Target, a bacterial ferrous iron transporter FeoA-like domain-containing protein: MMPLSMANQGEPNIIKKVGGKDDVRSFLEKLGFVVGGTVTVISETNGNLIVNVKDSRVAIGKEMANKIMV

Starting nanobody, numbered sequentially along the chain: QVQLQESGGGLVQAGGSLRLSCAASGRTFSIYYMGWFRQAPGKEREFVAAVNRSGGSTYYADSVKGRFTISRDNAKNTVFLQMNSLKPEDTAVYYCAGGVLFPLGGSDDFVAYWGKGTQVTVSS

Predicted complex (target, then binder):
Amino acid sequence: MMPLSMANQGEPNIIKKVGGKDDVRSFLEKLGFVVGGTVTVISETNGNLIVNVKDSRVAIGKEMANKIMV
Amino acid sequence: QVQLQESGGGLVQAGGSLRLSCAASGRTFSIYYMGWFRQAPGKEREFVAAVNRSGGSTYYADSVKGRFTISRDNAKNTVFLQMNSLKPEDTAVYYCAGGVLFPLGGSDDFVAYWGKGTQVTVSS
């Protein structure tokens, strides 16, 4: 299990855990950042990631990406 | 809660420039990304530009690269969109957007907070 910020680019990962405060976690879960959901890191620069989730390209910062374990 | 308020829209001739502003108030610590979407009549709302909290990472739609510049003033919780070399195709309602993540394409369901929108009209 590793944080999303450490995942290899281009490799689909299955989400194993989503941390964070209840309101942030609920928002992420509504968007598909849930246990069993798939996320792929497209690029990373200094902890700022672009990921694919549910067919959308999404920018996510390192602090938030560290709450998503894959 | 976060409120986003746009300003700076208006009517401008093709080739001209316009600067949009968006001020955030409320729980602004929950806004890591700020940026802009736009919606032309009869079209889906589309991504324009985004910037992270530090200003170190910026993102642009291909249609505006080289013409638009996004910047951010965290002391004022404000994001700016400098729009140069405007074309009639840039005519739209421009929406400020923000959250802990930001969609760069695909569904705008990932946007946590929306502004009310400001009209930009570029005449030929």
């Amino acid at each position: 299990m590793m944080p999303l910020s450490m995942a290899n680019q281009g490799e689909p990962n299955i989400i194993k855990k989503v941390g964070g405060k209840d309101d942030v976690r609920s928002f992420l879960e509504k968007l598909g950042f849930v246990v069993g959901g798939t996320v792929t890191v497209i690029s990373e620069t200094n902890g700022n990631l672009i990921v694919n989730v549910k067919d959308s390209r999404v920018a996510i910062g390192k602090e938030m990406a560290n709450k998503i374990m894959v | 809660q976060v409120q986003l308020q746009e300003s700076g829209g208006g009517l401008v001739q093709a080739g001209g420039s316009l600067r949009l502003s968006c001020a955030a108030s409320g729980r602004t610590f929950s806004i890591y990304y700020m940026g802009w979407f736009r919606q032309a009549p009869g079209k889906e709302r589309e991504f324009v530009a985004a910037v992270n909290r530090s200003g170190g990472s910026t993102y642009y739609a291909d249609s505006v690269k080289g013409r638009f510049t996004i910047s951010r003033d965290n002391a004022k919780n404000t994001v700016f969109l400098q729009m140069n070399s405007l074309k009639p195709e840039d005519t739209a309602v421009y929406y400020c957007a923000g959250g802990v993540l930001f969609p760069l394409g695909g569904s705008d369901d990932f946007v946590a907070y929306w502004g009310k929108g400001t009209q930009v009209t570029v005449s030929s």

All structures and binding changes here were predicted by computation, and none was observed experimentally.

## Candidate 1: L101W+F102V

With L101W+F102V, the complex was predicted to be far less stable. In the binder's CDR3, L101 had packed against target V58 and I60, while F102 made a backbone hydrogen bond with target A59. The variant had no reliable pose. Tryptophan may have been too bulky, but neither mutation was tested alone.

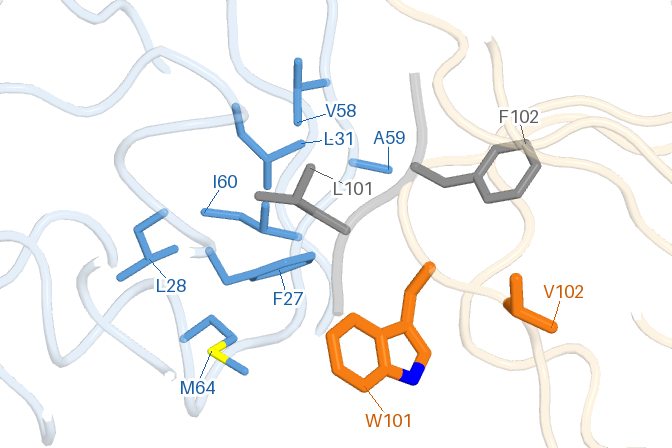
L101W+F102V near target V58, A59 and I60, with old side chains gray, new ones orange and target residues blue. These views use one predicted model apiece and draw its polar contacts as dashes; some don't hold up in repeat predictions, and the text doesn't count them.

## Candidate 2: F110L

The predicted affinity with F110L trailed that of the starting design. F110, in CDR3, had rested on target L31, V53, S56 and V58. Leucine could not be placed with confidence, perhaps because its shorter, branched side chain covered this largely hydrophobic patch poorly.

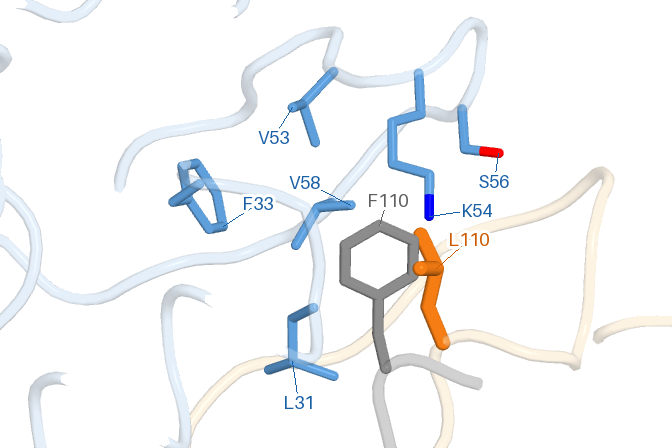
F110L near target L31, V53, S56 and V58.

## Candidate 3: L104M

Modelled binding for L104M seemed far weaker than for the starting design. L104, in CDR3, had packed against target I50 and A59 and made a backbone hydrogen bond with target R57. No dependable pose emerged with methionine, suggesting that shape mattered here as well as hydrophobicity.

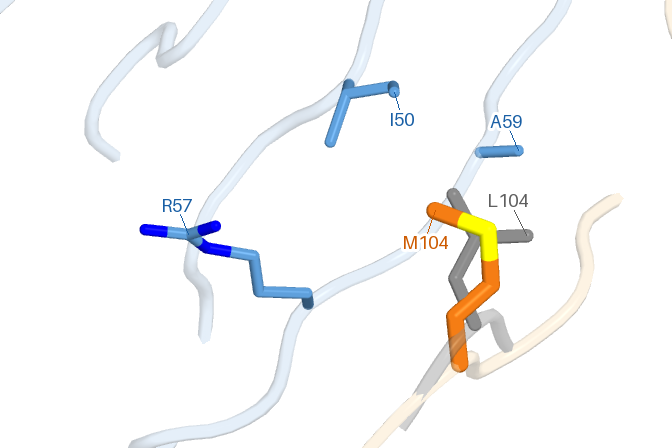
L104M near target I50, R57 and A59.

## Candidate 4: N52S+F110M

N52S+F110M in the binder strengthened predicted binding, and both mutations were kept. In CDR2, serine only grazed target N48, to which N52 had hydrogen-bonded. M110 still packed against target L31, V53 and V58, though not S56. Binder Y33 gained packing on target N48, while binder Y32 lost target G61 and binder S107 lost its bond to target S56. Flexible methionine may have suited the patch, but the gain belonged to the pair.

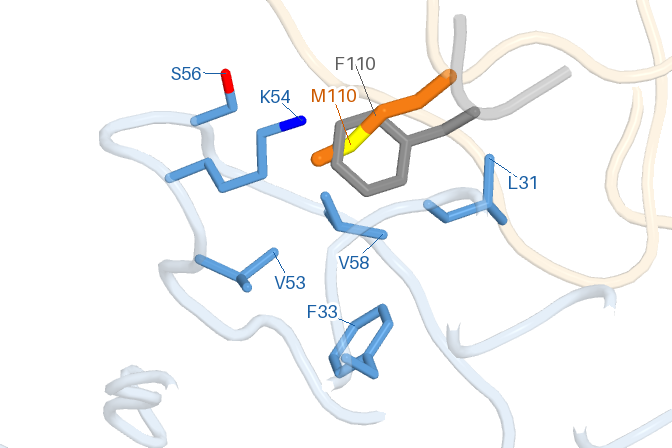
F110M near target L31, V53 and V58.

## Candidate 5: S57A+Y59R

Adding S57A+Y59R was expected to leave the complex far less stable than with the best design so far. In CDR2, S57 had brushed target T45 and N48, and Y59 had lain against target I50. The variant's pose was uncertain. Replacing an aromatic ring with a charge beside isoleucine was one plausible cause.

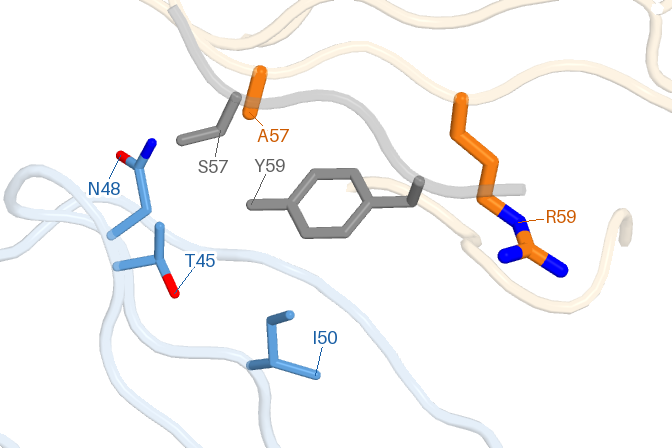
S57A+Y59R near target T45, N48 and I50.

## Candidate 6: Y59L+L101R

The computed affinity with Y59L+L101R fell far below that of the best design so far. Binder Y59 had covered target I50, and binder L101 had sat among target F27, L31, F33, V58 and I60. No convincing pose remained. Burying arginine among those nonpolar residues would probably be costly, though losing the tyrosine may also have mattered.

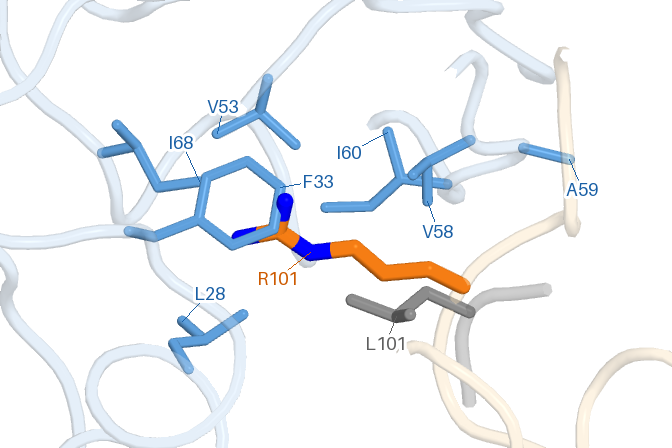
L101R laid onto the earlier design's pose, near target F33, V58 and I60.

## Candidate 7: F102M+L104M

Predicted binding for F102M+L104M seemed weaker than for the best design so far. Both methionines retained the backbone hydrogen bonds, M102 to target A59 and M104 to target R57. M104 also stayed against target I50 and A59 but lost leucine's packing on R57, which may have contributed.

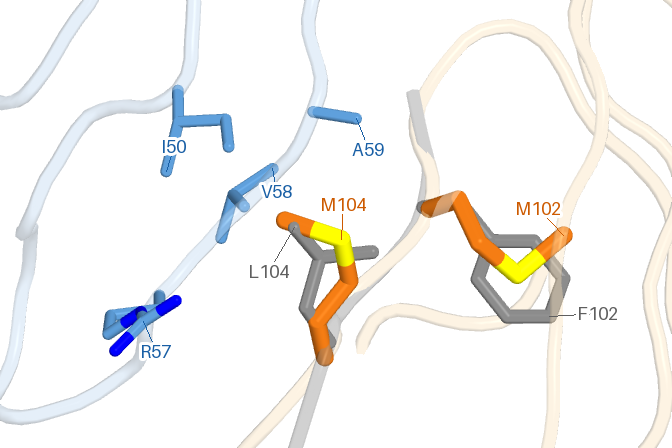
F102M+L104M near target I50, R57, V58 and A59.

## Candidate 8: L101G

L101G in the binder greatly strengthened predicted binding and was carried forward. Leucine's broad hydrophobic packing gave way to glancing contact with target L31, A59 and I60. Binder Y113 came to rest on target F27, while binder Y33 lost its packing on target N48. Glycine may have relieved crowding or allowed a backbone shape that seated CDR3 better.

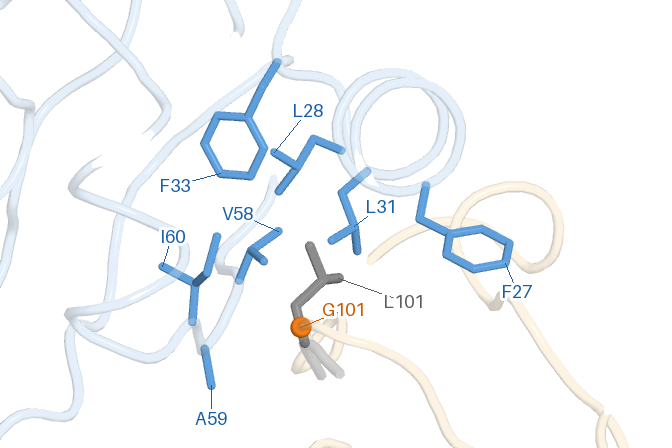
L101G near target F27, L31, A59 and I60.

## Candidate 9: P103W

With P103W, the complex was predicted to be far less stable than with the best design so far. P103, in CDR3, had only skimmed target L31, R57 and V58, and tryptophan yielded no reliable pose. Proline may have shaped the loop between the backbone bonds of binder F102 and L104, or tryptophan may have lacked room.

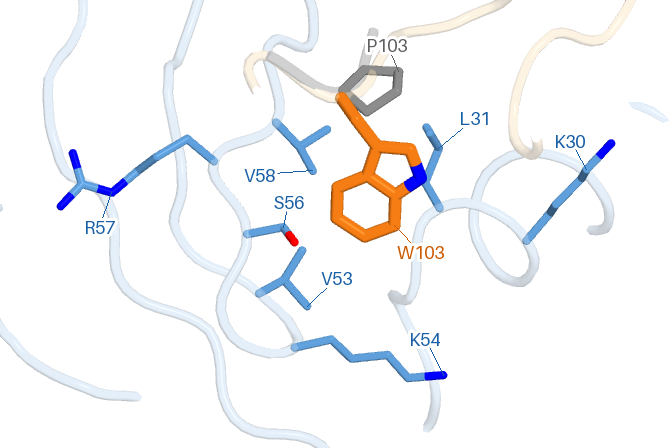
P103W near target L31, R57 and V58.

## Candidate 10: Y33F+G101L

The modelled affinity with Y33F+G101L lagged far behind that of the best design so far. In CDR1, Y33 had hydrogen-bonded to target N48 and the backbone of target I60 and G61. Phenylalanine, lacking the hydroxyl, packed there without those bonds. L101 met target L31, V58 and I60 again, while binder Y113 lost target F27 and binder M110 lost target S56. Either mutation could have been costly.

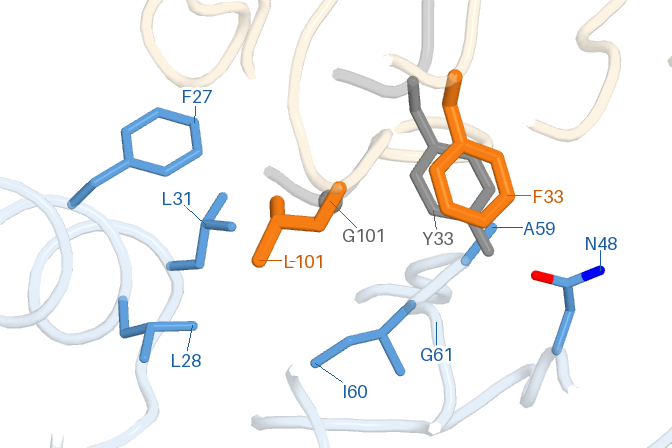
Y33F+G101L near target L31, N48, I60 and G61.

## Candidate 11: G101S+G106H

Computed binding for G101S+G106H seemed far weaker than for the best design so far. In CDR3, S101 packed against target I60, while H106 found no lasting contact where glycine had grazed target S56. Binder S107 gained a hydrogen bond to target S56, but binder A112 lost target F27. Replacing either glycine may have restricted the loop.

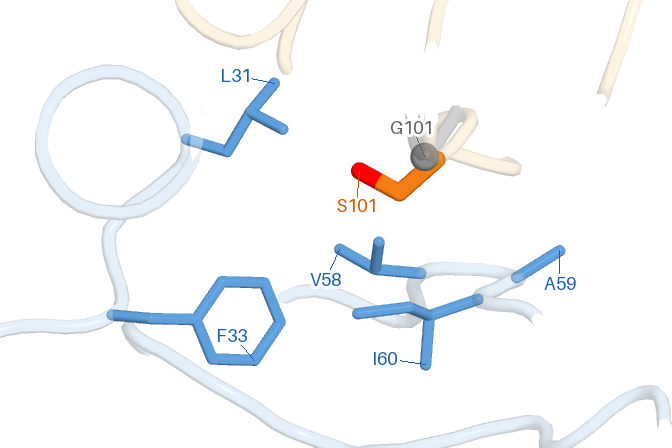
G101S near target L31, A59 and I60.

## Candidate 12: S57T

S57T in the binder left predicted binding about unchanged and was not kept. S57 had by then formed a hydrogen bond to target N48, and threonine, which also carries a hydroxyl, preserved it. The extra methyl apparently added little.

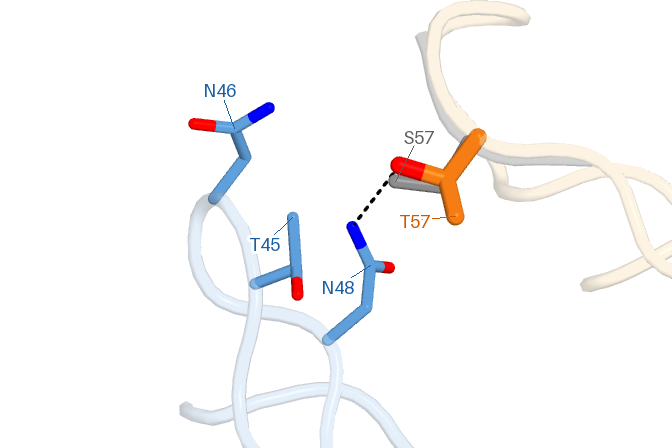
S57T near target T45, N46 and N48.

## Candidate 13: Y33D+Y113S

With Y33D+Y113S, the complex was expected to be far less stable than with the best design so far. Binder Y33 had packed against target A59 and I60 besides making its hydrogen bonds, and binder Y113 had leaned on target F27. The pose became uncertain, plausibly because short polar side chains could not stand in for the rings.

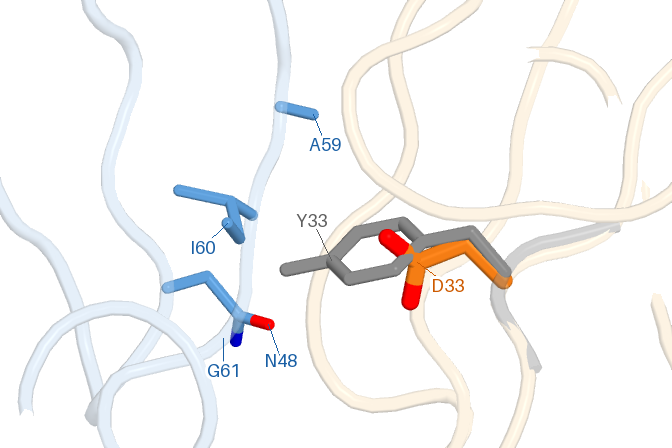
Y33D laid onto the earlier design's pose, near target N48, A59, I60 and G61.

## Candidate 14: V100T+L104T

The predicted affinity with V100T+L104T fell well short of that of the best design so far. In CDR3, V100 had packed against target F27 and M64, and L104 against target I50, R57 and A59. No trustworthy pose was found. The threonines probably brought hydroxyls to surfaces better served by hydrocarbon.

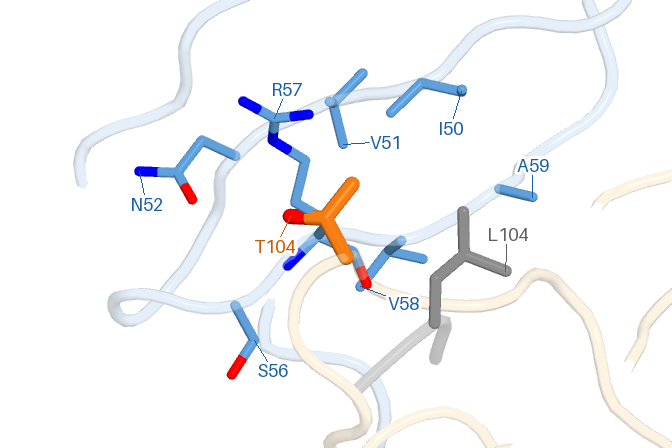
L104T laid onto the earlier design's pose, near target I50, R57 and A59.

## Candidate 15: Y33H

Modelled binding for Y33H seemed far weaker than for the best design so far, and the variant could not be placed reliably. Histidine is aromatic and can hydrogen-bond, but it probably lacked tyrosine's reach to target N48 and the backbone of target I60 and G61.

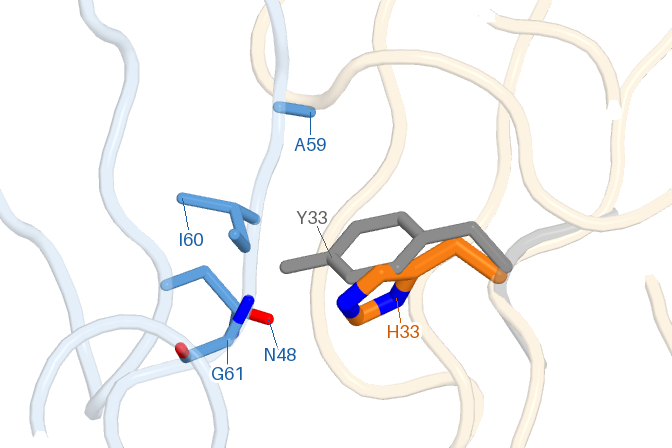
Y33H laid onto the earlier design's pose, near target N48, I60 and G61.

## Candidate 16: G101F

G101F in the binder greatly weakened predicted binding. The ring packed against target F27, L28, L31 and I60, far more extensively than glycine had. However, binder V100 lost target F27, binder Y59 lost target A59, and binder S57 lost its bond to target N48. Filling this space seemed to unseat other parts of the binder.

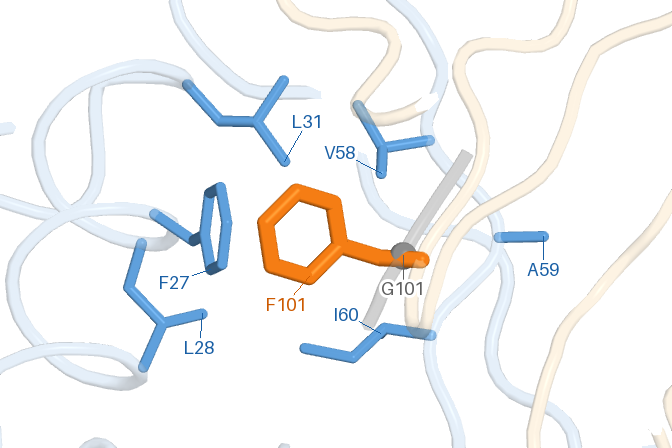
G101F near target F27, L28, L31 and I60.

## Candidate 17: V100I+S107N

With V100I+S107N, the complex was predicted to be more stable than with the best design so far, and both mutations were kept. I100 retained valine's contacts with target F27 and M64 and also reached L28. N107, in CDR3, brushed target S56, where serine had lacked steady contact, and binder M110 gained target V58. Fuller hydrophobic packing may have helped, though neither mutation was isolated.

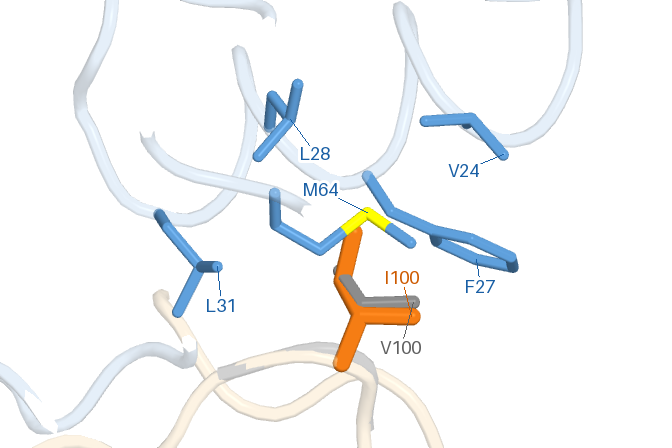
V100I near target F27, L28 and M64.

## Candidate 18: I100V+M110F

The computed affinity with I100V+M110F trailed far behind that of the best design so far. V100 lost target L28. M110 had spanned target L31, K54, S56 and V58, whereas F110 met only K30 and L31. Binder Y32 gained a hydrogen bond to target E63, but binder R53 lost its salt bridge there. The rigid ring may have fitted poorly, compounding valine's shorter reach.

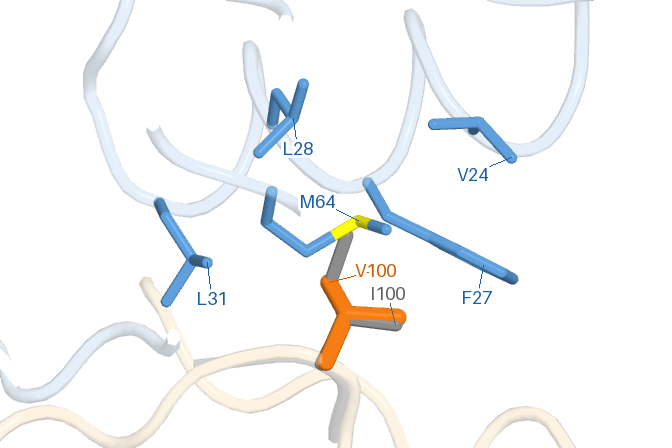
I100V near target F27, L28 and M64.

## Candidate 19: F102L+L104F

Predicted binding for F102L+L104F seemed far weaker than for the best design so far. Both backbone bonds survived, and F104 touched target I50, R57 and A59 as leucine had. Binder M110 lost target V58, while binder D109 gained a backbone hydrogen bond with target K30. These small changes did not explain so large a drop.

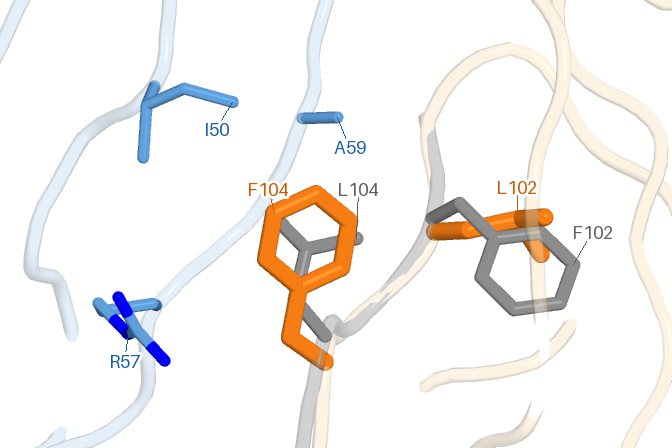
F102L+L104F near target I50, R57 and A59.

## The final design

Candidate 17 was the best overall, carrying N52S+V100I+L101G+S107N+F110M. It had a confidently modelled interface and was predicted to bind far more strongly than the starting design.

Final sequence: QVQLQESGGGLVQAGGSLRLSCAASGRTFSIYYMGWFRQAPGKEREFVAAVSRSGGSTYYADSVKGRFTISRDNAKNTVFLQMNSLKPEDTAVYYCAGGIGFPLGGNDDMVAYWGKGTQVTVSS

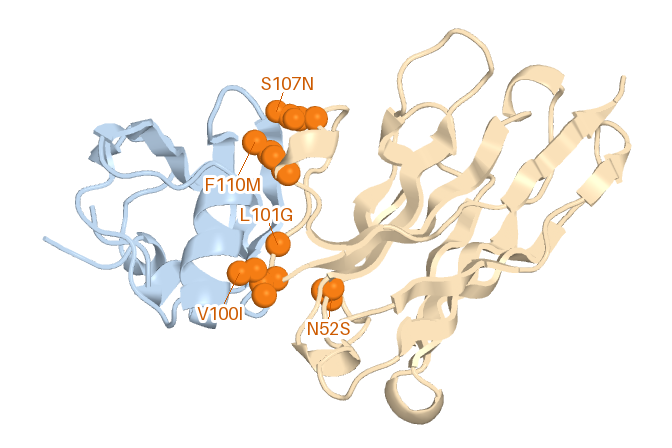
The whole final complex, with the target pale blue, the binder pale orange and side chains that differ from the start as orange spheres.

The predictions favored a binder that paired its CDR3 backbone with the target's strand, F102 bonding to target A59 and L104 to target R57. Every variant replacing leucine at 104 fared worse. Tyrosine was preferred at binder position 33, apparently combining ring packing with hydrogen bonds to target N48 and the backbone of target I60 and G61. In CDR2, Y59 covered target I50 and A59, R53 formed a salt bridge with target E63, and position 57 accepted serine or threonine.

On the target's hydrophobic helical surface, the favored design used isoleucine at 100 against target F27, L28 and M64, with binder A112 and Y113 also on F27. Flexible methionine at 110 spanned target L31 and the neighboring strand. Both I100 and M110 arrived with partner mutations, so the clearest single gain came from glycine at 101.

The predictions argued against bulk at binder positions 101 and 103, against replacing Y33 and, less conclusively, against polar or charged substitutions at 59, 100 and 104. They favored leaving room at 101, even where a larger side chain would have touched more of the target.